# Reading a nanobody interface one edit at a time

The target is a DUF4362 domain-containing protein from the bacterium Chryseomicrobium; the sequence used here may be only one domain of it. The binder is a nanobody, a single antibody domain that meets its target mainly through three loops, CDR1 to CDR3.

Target sequence: MKKLSLFGMFLLILLAGCQFENIPDVIEHQGGNFENDEYFGAFIKNIEAGISDQVDYVRYGEEGEEIVTKLRFNGSEIHVGTYVGWRTIEKFTCLSAEQQGFEESISFLLKDCSGDITGHLELASYPLSSEEENQ

Starting binder sequence: QVQLVESGGGLVQAGGSLRLSCAASGFTFRYALVWWYRQAPGKEREWVAAITGRTGTTWYADSVKGRFTISRDNAKNTVYLQMNSLKPEDTAVYYCNVLPLYTSGGGGNYWGQGTQVTVSA

The two are predicted to dock like this:
Amino acid sequence: MKKLSLFGMFLLILLAGCQFENIPDVIEHQGGNFENDEYFGAFIKNIEAGISDQVDYVRYGEEGEEIVTKLRFNGSEIHVGTYVGWRTIEKFTCLSAEQQGFEESISFLLKDCSGDITGHLELASYPLSSEEENQ
Amino acid sequence: QVQLVESGGGLVQAGGSLRLSCAASGFTFRYALVWWYRQAPGKEREWVAAITGRTGTTWYADSVKGRFTISRDNAKNTVYLQMNSLKPEDTAVYYCNVLPLYTSGGGGNYWGQGTQVTVSA
């Protein structure tokens, strides 16, 4: 597990001076704990406002495979690309996104997609935690 | 419950062919990346071929490119590895591995139990 690599990456980027326009990462750690998942909600608010925005969703497979799904809202459409180990897996475009609450989880959905994925796609699902329940 | 079952392994002479199958239950391959891995005695597990469930895009390790073909049948929830022009160095236990691309909840990869492939000189 490369927890320190993520922390070190933030530190290196800040020191290099390129950090000001970095794309936010939502990180799902092995075991299901999320970091920075508030960026999903912020992304949806910007889509609803017609404001361009970007989010990278990062998770890891059991063998250390880094799975990155890049979300790029240009003000009209969400362009999506999924990459595993530098390989482009899928690219597609969606018209909207939403979060849906369930009894034990929150789902982040991409809607009205076309390209390599069509229709709707559940991108991520995060379980409720004691911290989330206190909000 | 997710279960993956490999089949189709066996003993074959060099130059021969085998077709491996990986059938899933409790899960669909549609939104997953599926690998075949192999592990020879005393060696680390290595990937061999991969396929996306939705688009059918494929990748191959250099050692098998041109000889092996990965394919899928999403209606049967099954991925195949056609192995042609087999060599003794292809001898290994072959494992199916499924990486969900978009389903979360802390899950990792799913592994089958493996199927033995033995290629005699």
């Amino acid at each position: 597990m490369k927890k320190l690599s993520l922390f070190g990456m933030f530190l290196l980027i800040l020191l290099a001076g390129c950090q000001f326009e970095n794309i936010p990462d939502v990180i799902e750690h092995q075991g299901g704990n999320f970091e920075n998942d508030e960026y999903f909600g912020a992304f949806i608010k910007n889509i609803e406002a017609g404001i361009s925005d970007q989010v990278d969703y990062v998770r890891y497979g059991e063998e250390g495979e880094e799975i990155v799904t890049k979300l790029r809202f240009n003000g009209s459409e969400i362009h999506v690309g999924t990459y595993v180990g530098w390989r482009t897996i899928e690219k597609f475009t969606c018209l909207s996104a939403e979060q849906q609450g369930f009894e034990e989880s929150i789902s982040f959905l991409l809607k009205d997609c076309s390209g390599d994925i069509t229709g709707h796609l559940e991108l991520a699902s995060y379980p409720l935690s004691s911290e989330e329940e206190n909000q | 419950q997710v279960q993956l079952v490999e089949s189709g392994g066996g003993l074959v002479q060099a130059g021969g062919s085998l077709r491996l199958s990986c059938a899933a239950s409790g899960f669909t391959f549609r939104y997953a990346l599926v690998w075949w891995y192999r592990q020879a005695p005393g060696k680390e597990r290595e990937w061999v071929a991969a396929i996306t469930g939705r688009t059918g895009t494929t990748w191959y390790a250099d050692s098998v490119k041109g000889r092996f073909t990965i394919s899928r049948d999403n209606a049967k929830n099954t991925v195949y590895l056609q192995m042609n022009s087999l060599k003794p160095e292809d001898t290994a236990v072959y494992y199916c591995n499924v990486l969900p691309l978009y389903t979360s909840g802390g899950g990792g990869n799913y592994w089958g139990q493996g199927t033995q492939v033995t290629v005699s000189a």

Both chains are numbered sequentially as shown, not by an antibody scheme. The structures are predicted, and the binding outcomes are computed from them; nothing here has been measured.

The site on the target is a strand surface edged by loops. Greasy residues (I67, V84, I89, L121, L123) lie among many acids: E62, E63, E65, E90, D116 and E122. The starting binder lays CDR2 near I89 and D116, and CDR3 across the strands from E62 to L123. Each design below is compared with the reference, meaning the best design so far.

## 1. P100I/G106S

Q: Both edits are in CDR3. Binder P100 makes a backbone hydrogen bond to target R59, and G106 lightly touches E28, G31 and G32. How does P100I/G106S fare against the reference?

A: It is predicted to fare far worse, so the reference stays. The model no longer places the binder with confidence, leaving no new contacts to read. Losing proline's rigidity may matter, but the pair can't be separated.

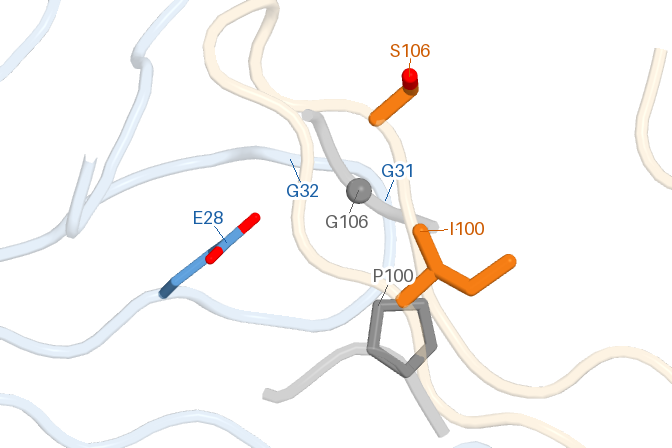
P100I/G106S in orange over the old side chains in gray, with target E28, G31 and G32 in blue. Only one of the repeated predictions is pictured each time, with dashes for its possible hydrogen bonds; only those that persist from model to model count as bonds in the text.

## 2. L99E/N109S

Q: In CDR3, L99 packs on target I67, while the N109 side chain hydrogen-bonds to E65 and to the backbone of E62. Does L99E/N109S bind more tightly than the reference?

A: No; predicted binding is far weaker, and the reference is kept. The binder's position becomes too uncertain to describe. A negative charge beside E62 and E65 is a plausible problem, though either edit could be responsible.

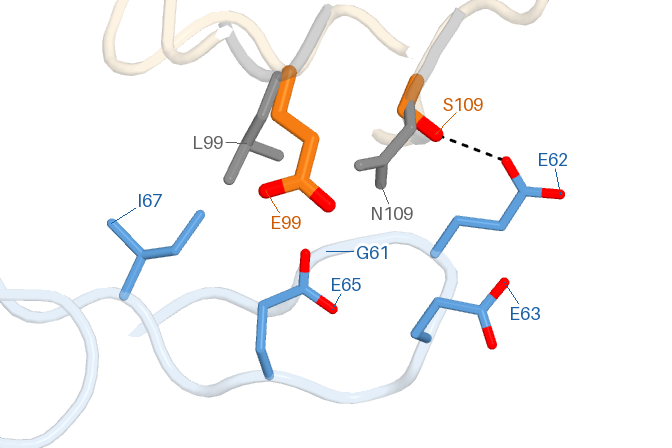
L99E/N109S near target G61, E62, E63, E65 and I67.

## 3. G106V

Q: This edit revisits G106, the CDR3 glycine that grazes E28, G31 and G32. Does G106V weaken the interaction?

A: Yes, the model predicts a weaker interaction, and the edit is dropped. V106 finds no lasting contact of its own, and P100 loses its backbone hydrogen bond to R59. N109 gains packing on G61 and Y37 a hydrogen bond to E65, without rescuing the design. The added bulk probably disturbs the loop.

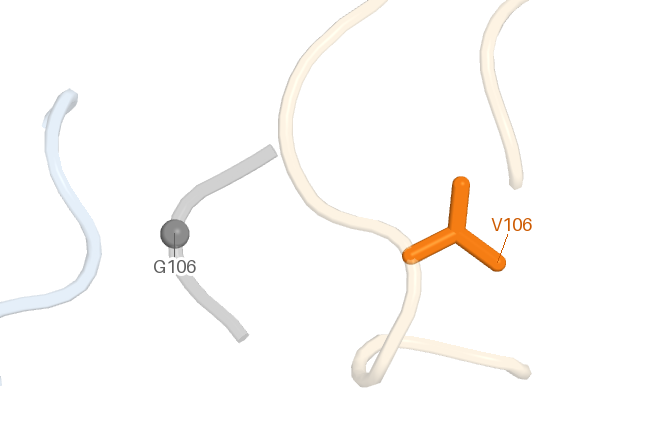
G106V, with no target residue close enough to be drawn.

## 4. T57V

Q: T57 sits in CDR2 but has no lasting contact with the target. Is T57V expected to be affinity-enhancing or affinity-reducing?

A: Neither: predicted affinity is about the same, so the reference does not change. V57 only brushes I89, and Y37 gains a hydrogen bond to E65. Such a marginal contact at the edge likely has little to add.

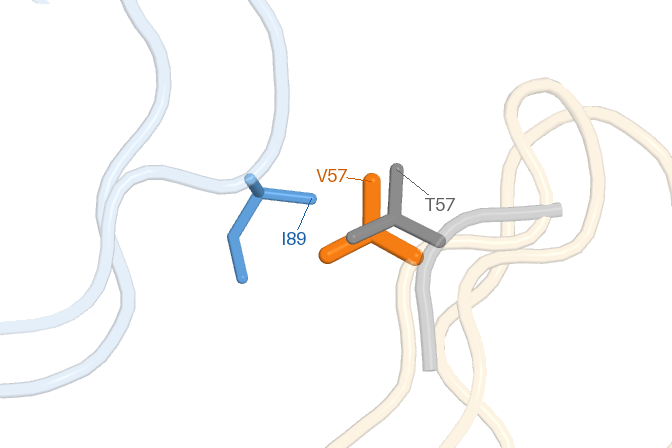
T57V beside target I89.

## 5. Y102Q

Q: Y102 is a CDR3 anchor. It hydrogen-bonds to target T82 and E90 and packs on both, as well as on L121 and L123. Does Y102Q raise binding?

A: It doesn't; it is predicted to lower it by a wide margin, and Y102 stays. No dependable placement of the binder remains. Glutamine is polar but has no aromatic ring, so it probably can't replace the packing on the two leucines.

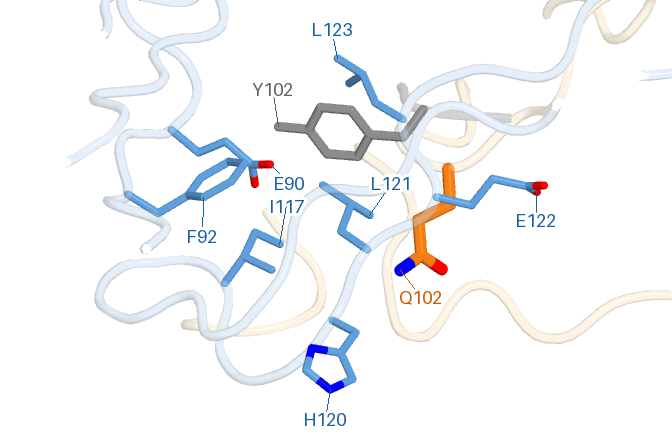
Y102Q among target residues including E90, I117, L121 and L123.

## 6. T52V

Q: T52, in CDR2, packs on target I89. How does T52V fare against the reference?

A: It fares better in the prediction, and T52V is carried forward. V52 still packs on I89, and L99 now also reaches E65. Valine lacks threonine's hydroxyl, which likely suits a greasy neighbor such as isoleucine.

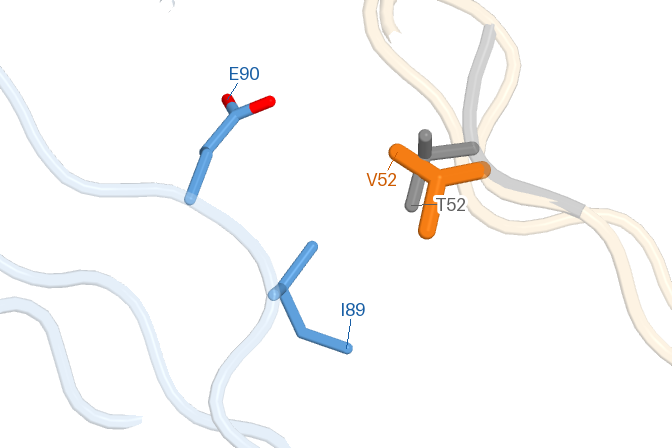
T52V beside target I89 and E90.

## 7. W59Y

Q: W59, at the far end of CDR2, spreads over target R87 and I89. Does the W59Y design bind more tightly than the reference?

A: No, binding is predicted to be weaker, and the tryptophan is retained. Y59 still packs on R87 but loses I89. Tyrosine is aromatic too, but its smaller ring system probably covers less of this patch.

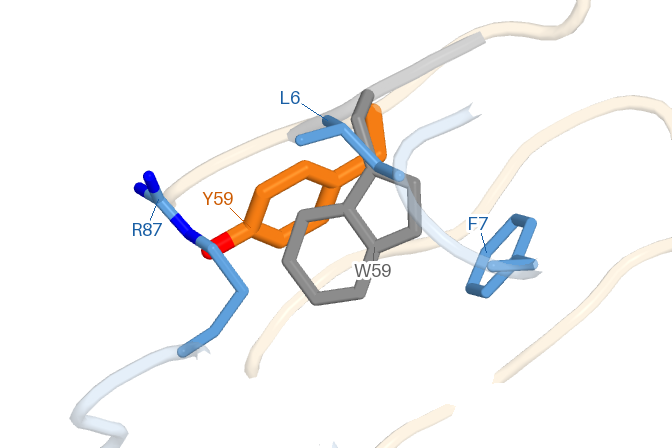
W59Y with target L6, F7 and R87.

## 8. L99D

Q: In the current reference, L99 packs on target E65 and I67. Does L99D weaken the interaction?

A: Yes, and the predicted loss is large; the edit is not kept. The model gives no trustworthy pose from which to read contacts. Aspartate swaps a greasy side chain for a negative charge near E65, a likely mismatch.

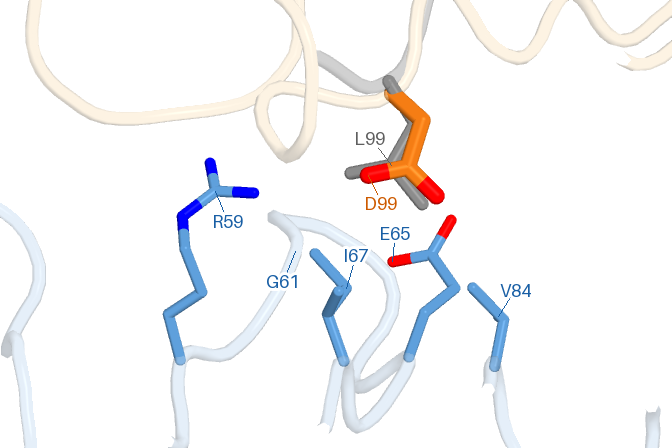
L99D near target R59, G61, E65, I67 and V84.

## 9. L99Y

Q: The same leucine, still packed on E65 and I67, now becomes a large aromatic. Is L99Y expected to enhance affinity or reduce it?

A: It is expected to reduce it, so L99 remains. Y99 packs on I67 and G61 but not E65. Nearby, L33 gives up V84 while W35 picks it up, and N109 bonds to the side chain of E62 instead of its backbone. The larger residue probably forces its neighbors to shift.

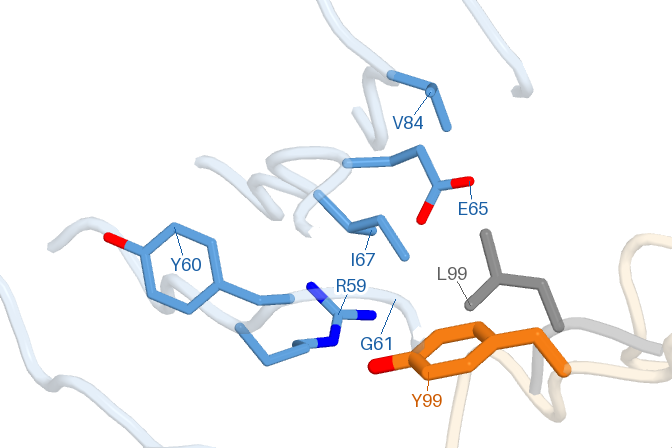
L99Y near target G61, E65, I67 and V84.

## 10. R54A

Q: R54, in CDR2, hydrogen-bonds to the backbone of target D116 and packs on D116 and I117. Does R54A raise binding?

A: It does, according to the prediction, and R54A joins the reference. A54 makes only light contact with E90, D116 and I117. The contacts don't explain the gain, since a hydrogen bond and packing disappear.

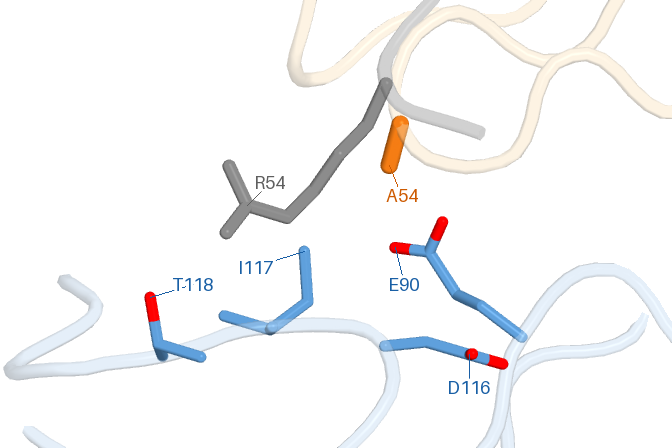
R54A near target E90, D116, I117 and T118.

## 11. T55V/T57V

Q: Both edits are in CDR2. T55 packs on target D116, while T57 has no lasting contact. How does T55V/T57V compare with the reference?

A: It is predicted to fare better, and both edits are carried forward. V55 keeps its packing on D116, and V57 brushes T88 and I89. The A54 backbone now hydrogen-bonds to E90, W35 hydrogen-bonds to E65, and W59 also packs on V84; W111 loses a hydrogen bond to E62. T57V alone was flat in an earlier reference, but that doesn't settle how the pair shares the credit.

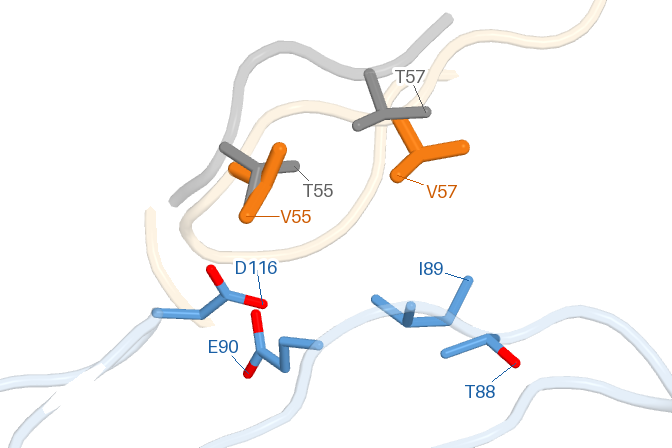
T55V/T57V near target T88, I89, E90 and D116.

## 12. V55R

Q: V55 now packs on the acid D116. Does V55R, which puts a positive charge there, bind more tightly than the reference?

A: No; predicted binding is weaker, and V55 stays. R55 does form a salt bridge with D116 and hydrogen bonds to the backbone of T88 and I89, while Y102 loses its packing on I117. The contacts don't clearly explain why the balance is unfavorable.

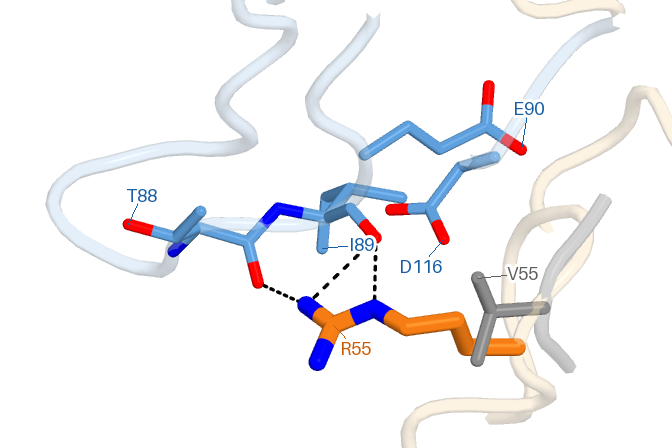
V55R near target T88, I89, E90 and D116.

## 13. N109S

Q: The N109 side chain hydrogen-bonds to E65 and to the backbone of E62, and also packs on E62. Does N109S, tried alone, weaken the interaction?

A: Yes, by a wide margin in the prediction, so N109 is kept. S109 retains just one hydrogen bond, to E62. L99 loses G61 and E65, and L101 loses I67, despite new hydrogen bonds from Y37 to E65 and G105 to S125. Serine is shorter and probably can't span both glutamates.

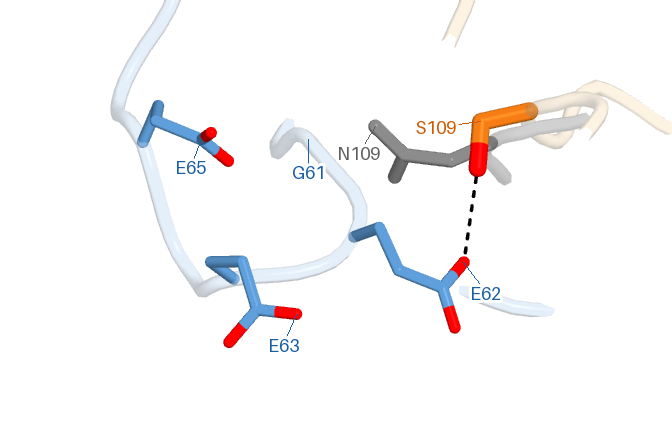
N109S near target G61, E62, E63 and E65.

## 14. T103G

Q: T103, in CDR3, packs on target E122 and pairs with L123 through a backbone hydrogen bond. Is T103G expected to be affinity-enhancing or affinity-reducing?

A: Expected to be neither; the predicted change is negligible, and the reference stands. G103 keeps the backbone bond to L123 and gains one to E122, though S104 loses its hydrogen bond to E28. The backbone likely matters more here than the side chain.

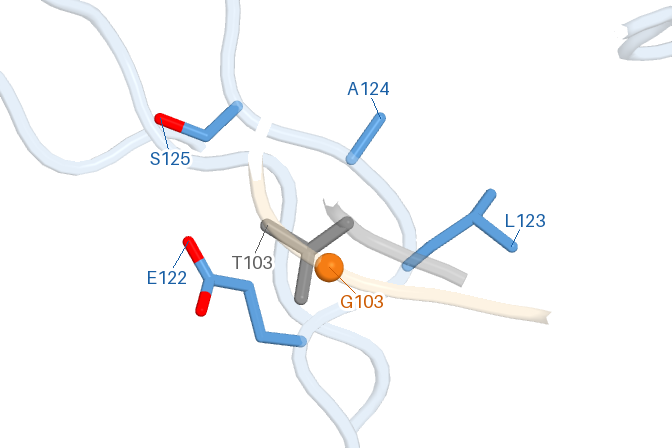
T103G near target E122, L123, A124 and S125.

## 15. V55R/L99E

Q: V55 packs on D116; L99 packs on G61, E65 and I67. Does changing them together, as V55R/L99E, raise binding?

A: It doesn't; it is predicted to lower it, and neither edit is adopted. R55 pairs with D116, but E99 sits close to the like-charged E62 and E65, even while bonding to E62's backbone. R45 loses its salt bridge with E63, and P100 its bond to R59. Charge repulsion around E99 may contribute.

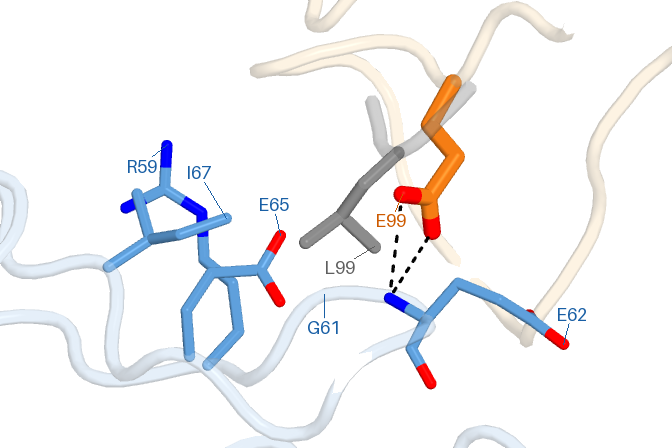
The L99E part of the design, near target R59, G61, E62, E65 and I67.

## 16. Y102N

Q: Y102 hydrogen-bonds to T82 and E90 and packs on T82, I117, L121 and L123. How does Y102N fare against the reference?

A: Far worse, the model predicts, so the tyrosine stays. Once more the binder has no reliable placement. Asparagine is small and polar, and likely leaves the greasy patch uncovered.

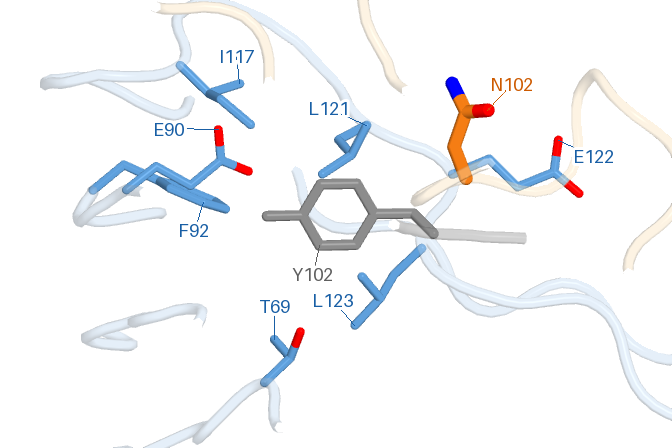
Y102N near target residues including E90, I117, L121 and L123.

## 17. V55R/G105R

Q: V55 packs on D116, and G105, in CDR3, barely meets E28. Does V55R/G105R bind more tightly than the reference?

A: No, predicted binding is essentially unchanged, and the reference is kept. R55 again bridges to D116 and bonds to the backbone of T88 and I89. R105 settles on nothing, so the contacts don't show why this pair escapes the loss seen with V55R alone.

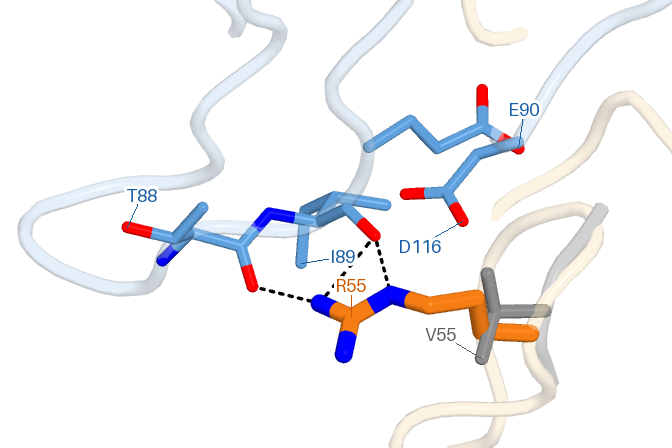
The V55R part of the design, near target T88, I89, E90 and D116.

## 18. L99E

Q: L99 packs on G61, E65 and I67. Does L99E, by itself, weaken the interaction?

A: Yes, it is predicted to weaken it, and L99 is retained. E99 bonds to E62's backbone but loses I67 and sits near two like charges. W35 loses its bond to E65, R45 its salt bridge with E63, and P100 its bond to R59. Swapping greasy contact for repulsion is the likely cost.

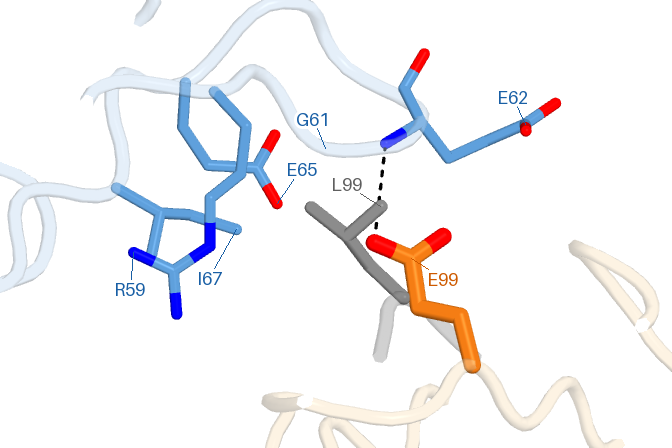
L99E near target R59, G61, E62, E65 and I67.

## The final design

The overall best is the reference set by T55V/T57V. It carries T52V, R54A, T55V and T57V, and is predicted to bind far better than the start.

Final binder sequence: QVQLVESGGGLVQAGGSLRLSCAASGFTFRYALVWWYRQAPGKEREWVAAIVGAVGVTWYADSVKGRFTISRDNAKNTVYLQMNSLKPEDTAVYYCNVLPLYTSGGGGNYWGQGTQVTVSA

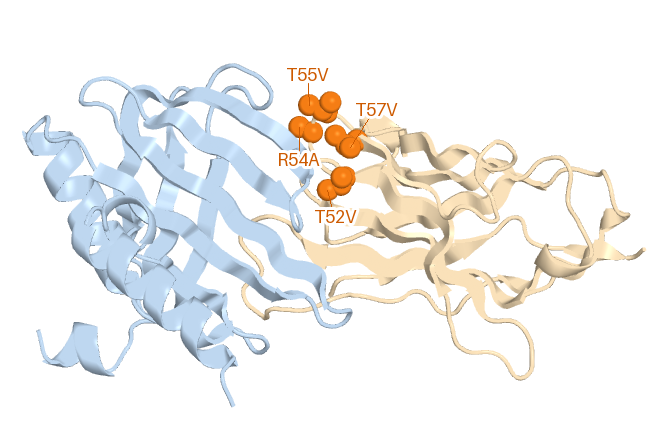
The whole complex, target in pale blue and binder in pale orange, with the four changed side chains as orange spheres.

## What this target wants from a binder

The predictions favor a CDR3 that combines greasy and polar anchors. Y102 should stay aromatic with a hydroxyl, packing near L121 and L123 while bonding to T82 and E90; both small amides tried there fail badly. L99 should stay a mid-sized greasy residue against I67: acids lose, and so does the bulkier tyrosine. N109 needs its side-chain reach to E62 and E65, which serine lacks. Position 103 tolerates glycine, while G106 is best left without valine's bulk.

In CDR2, the predictions favor valine at 52 against I89 and the broad tryptophan at 59 over R87 and I89. Alanine beats arginine at 54. Valine at 55 and 57 helps as a pair, with the share of each unresolved.

Avoid adding acids beside E62 and E65. Be wary, too, of assuming that arginine near D116 must help: V55R forms the salt bridge yet gains nothing, losing alone and only breaking even alongside G105R.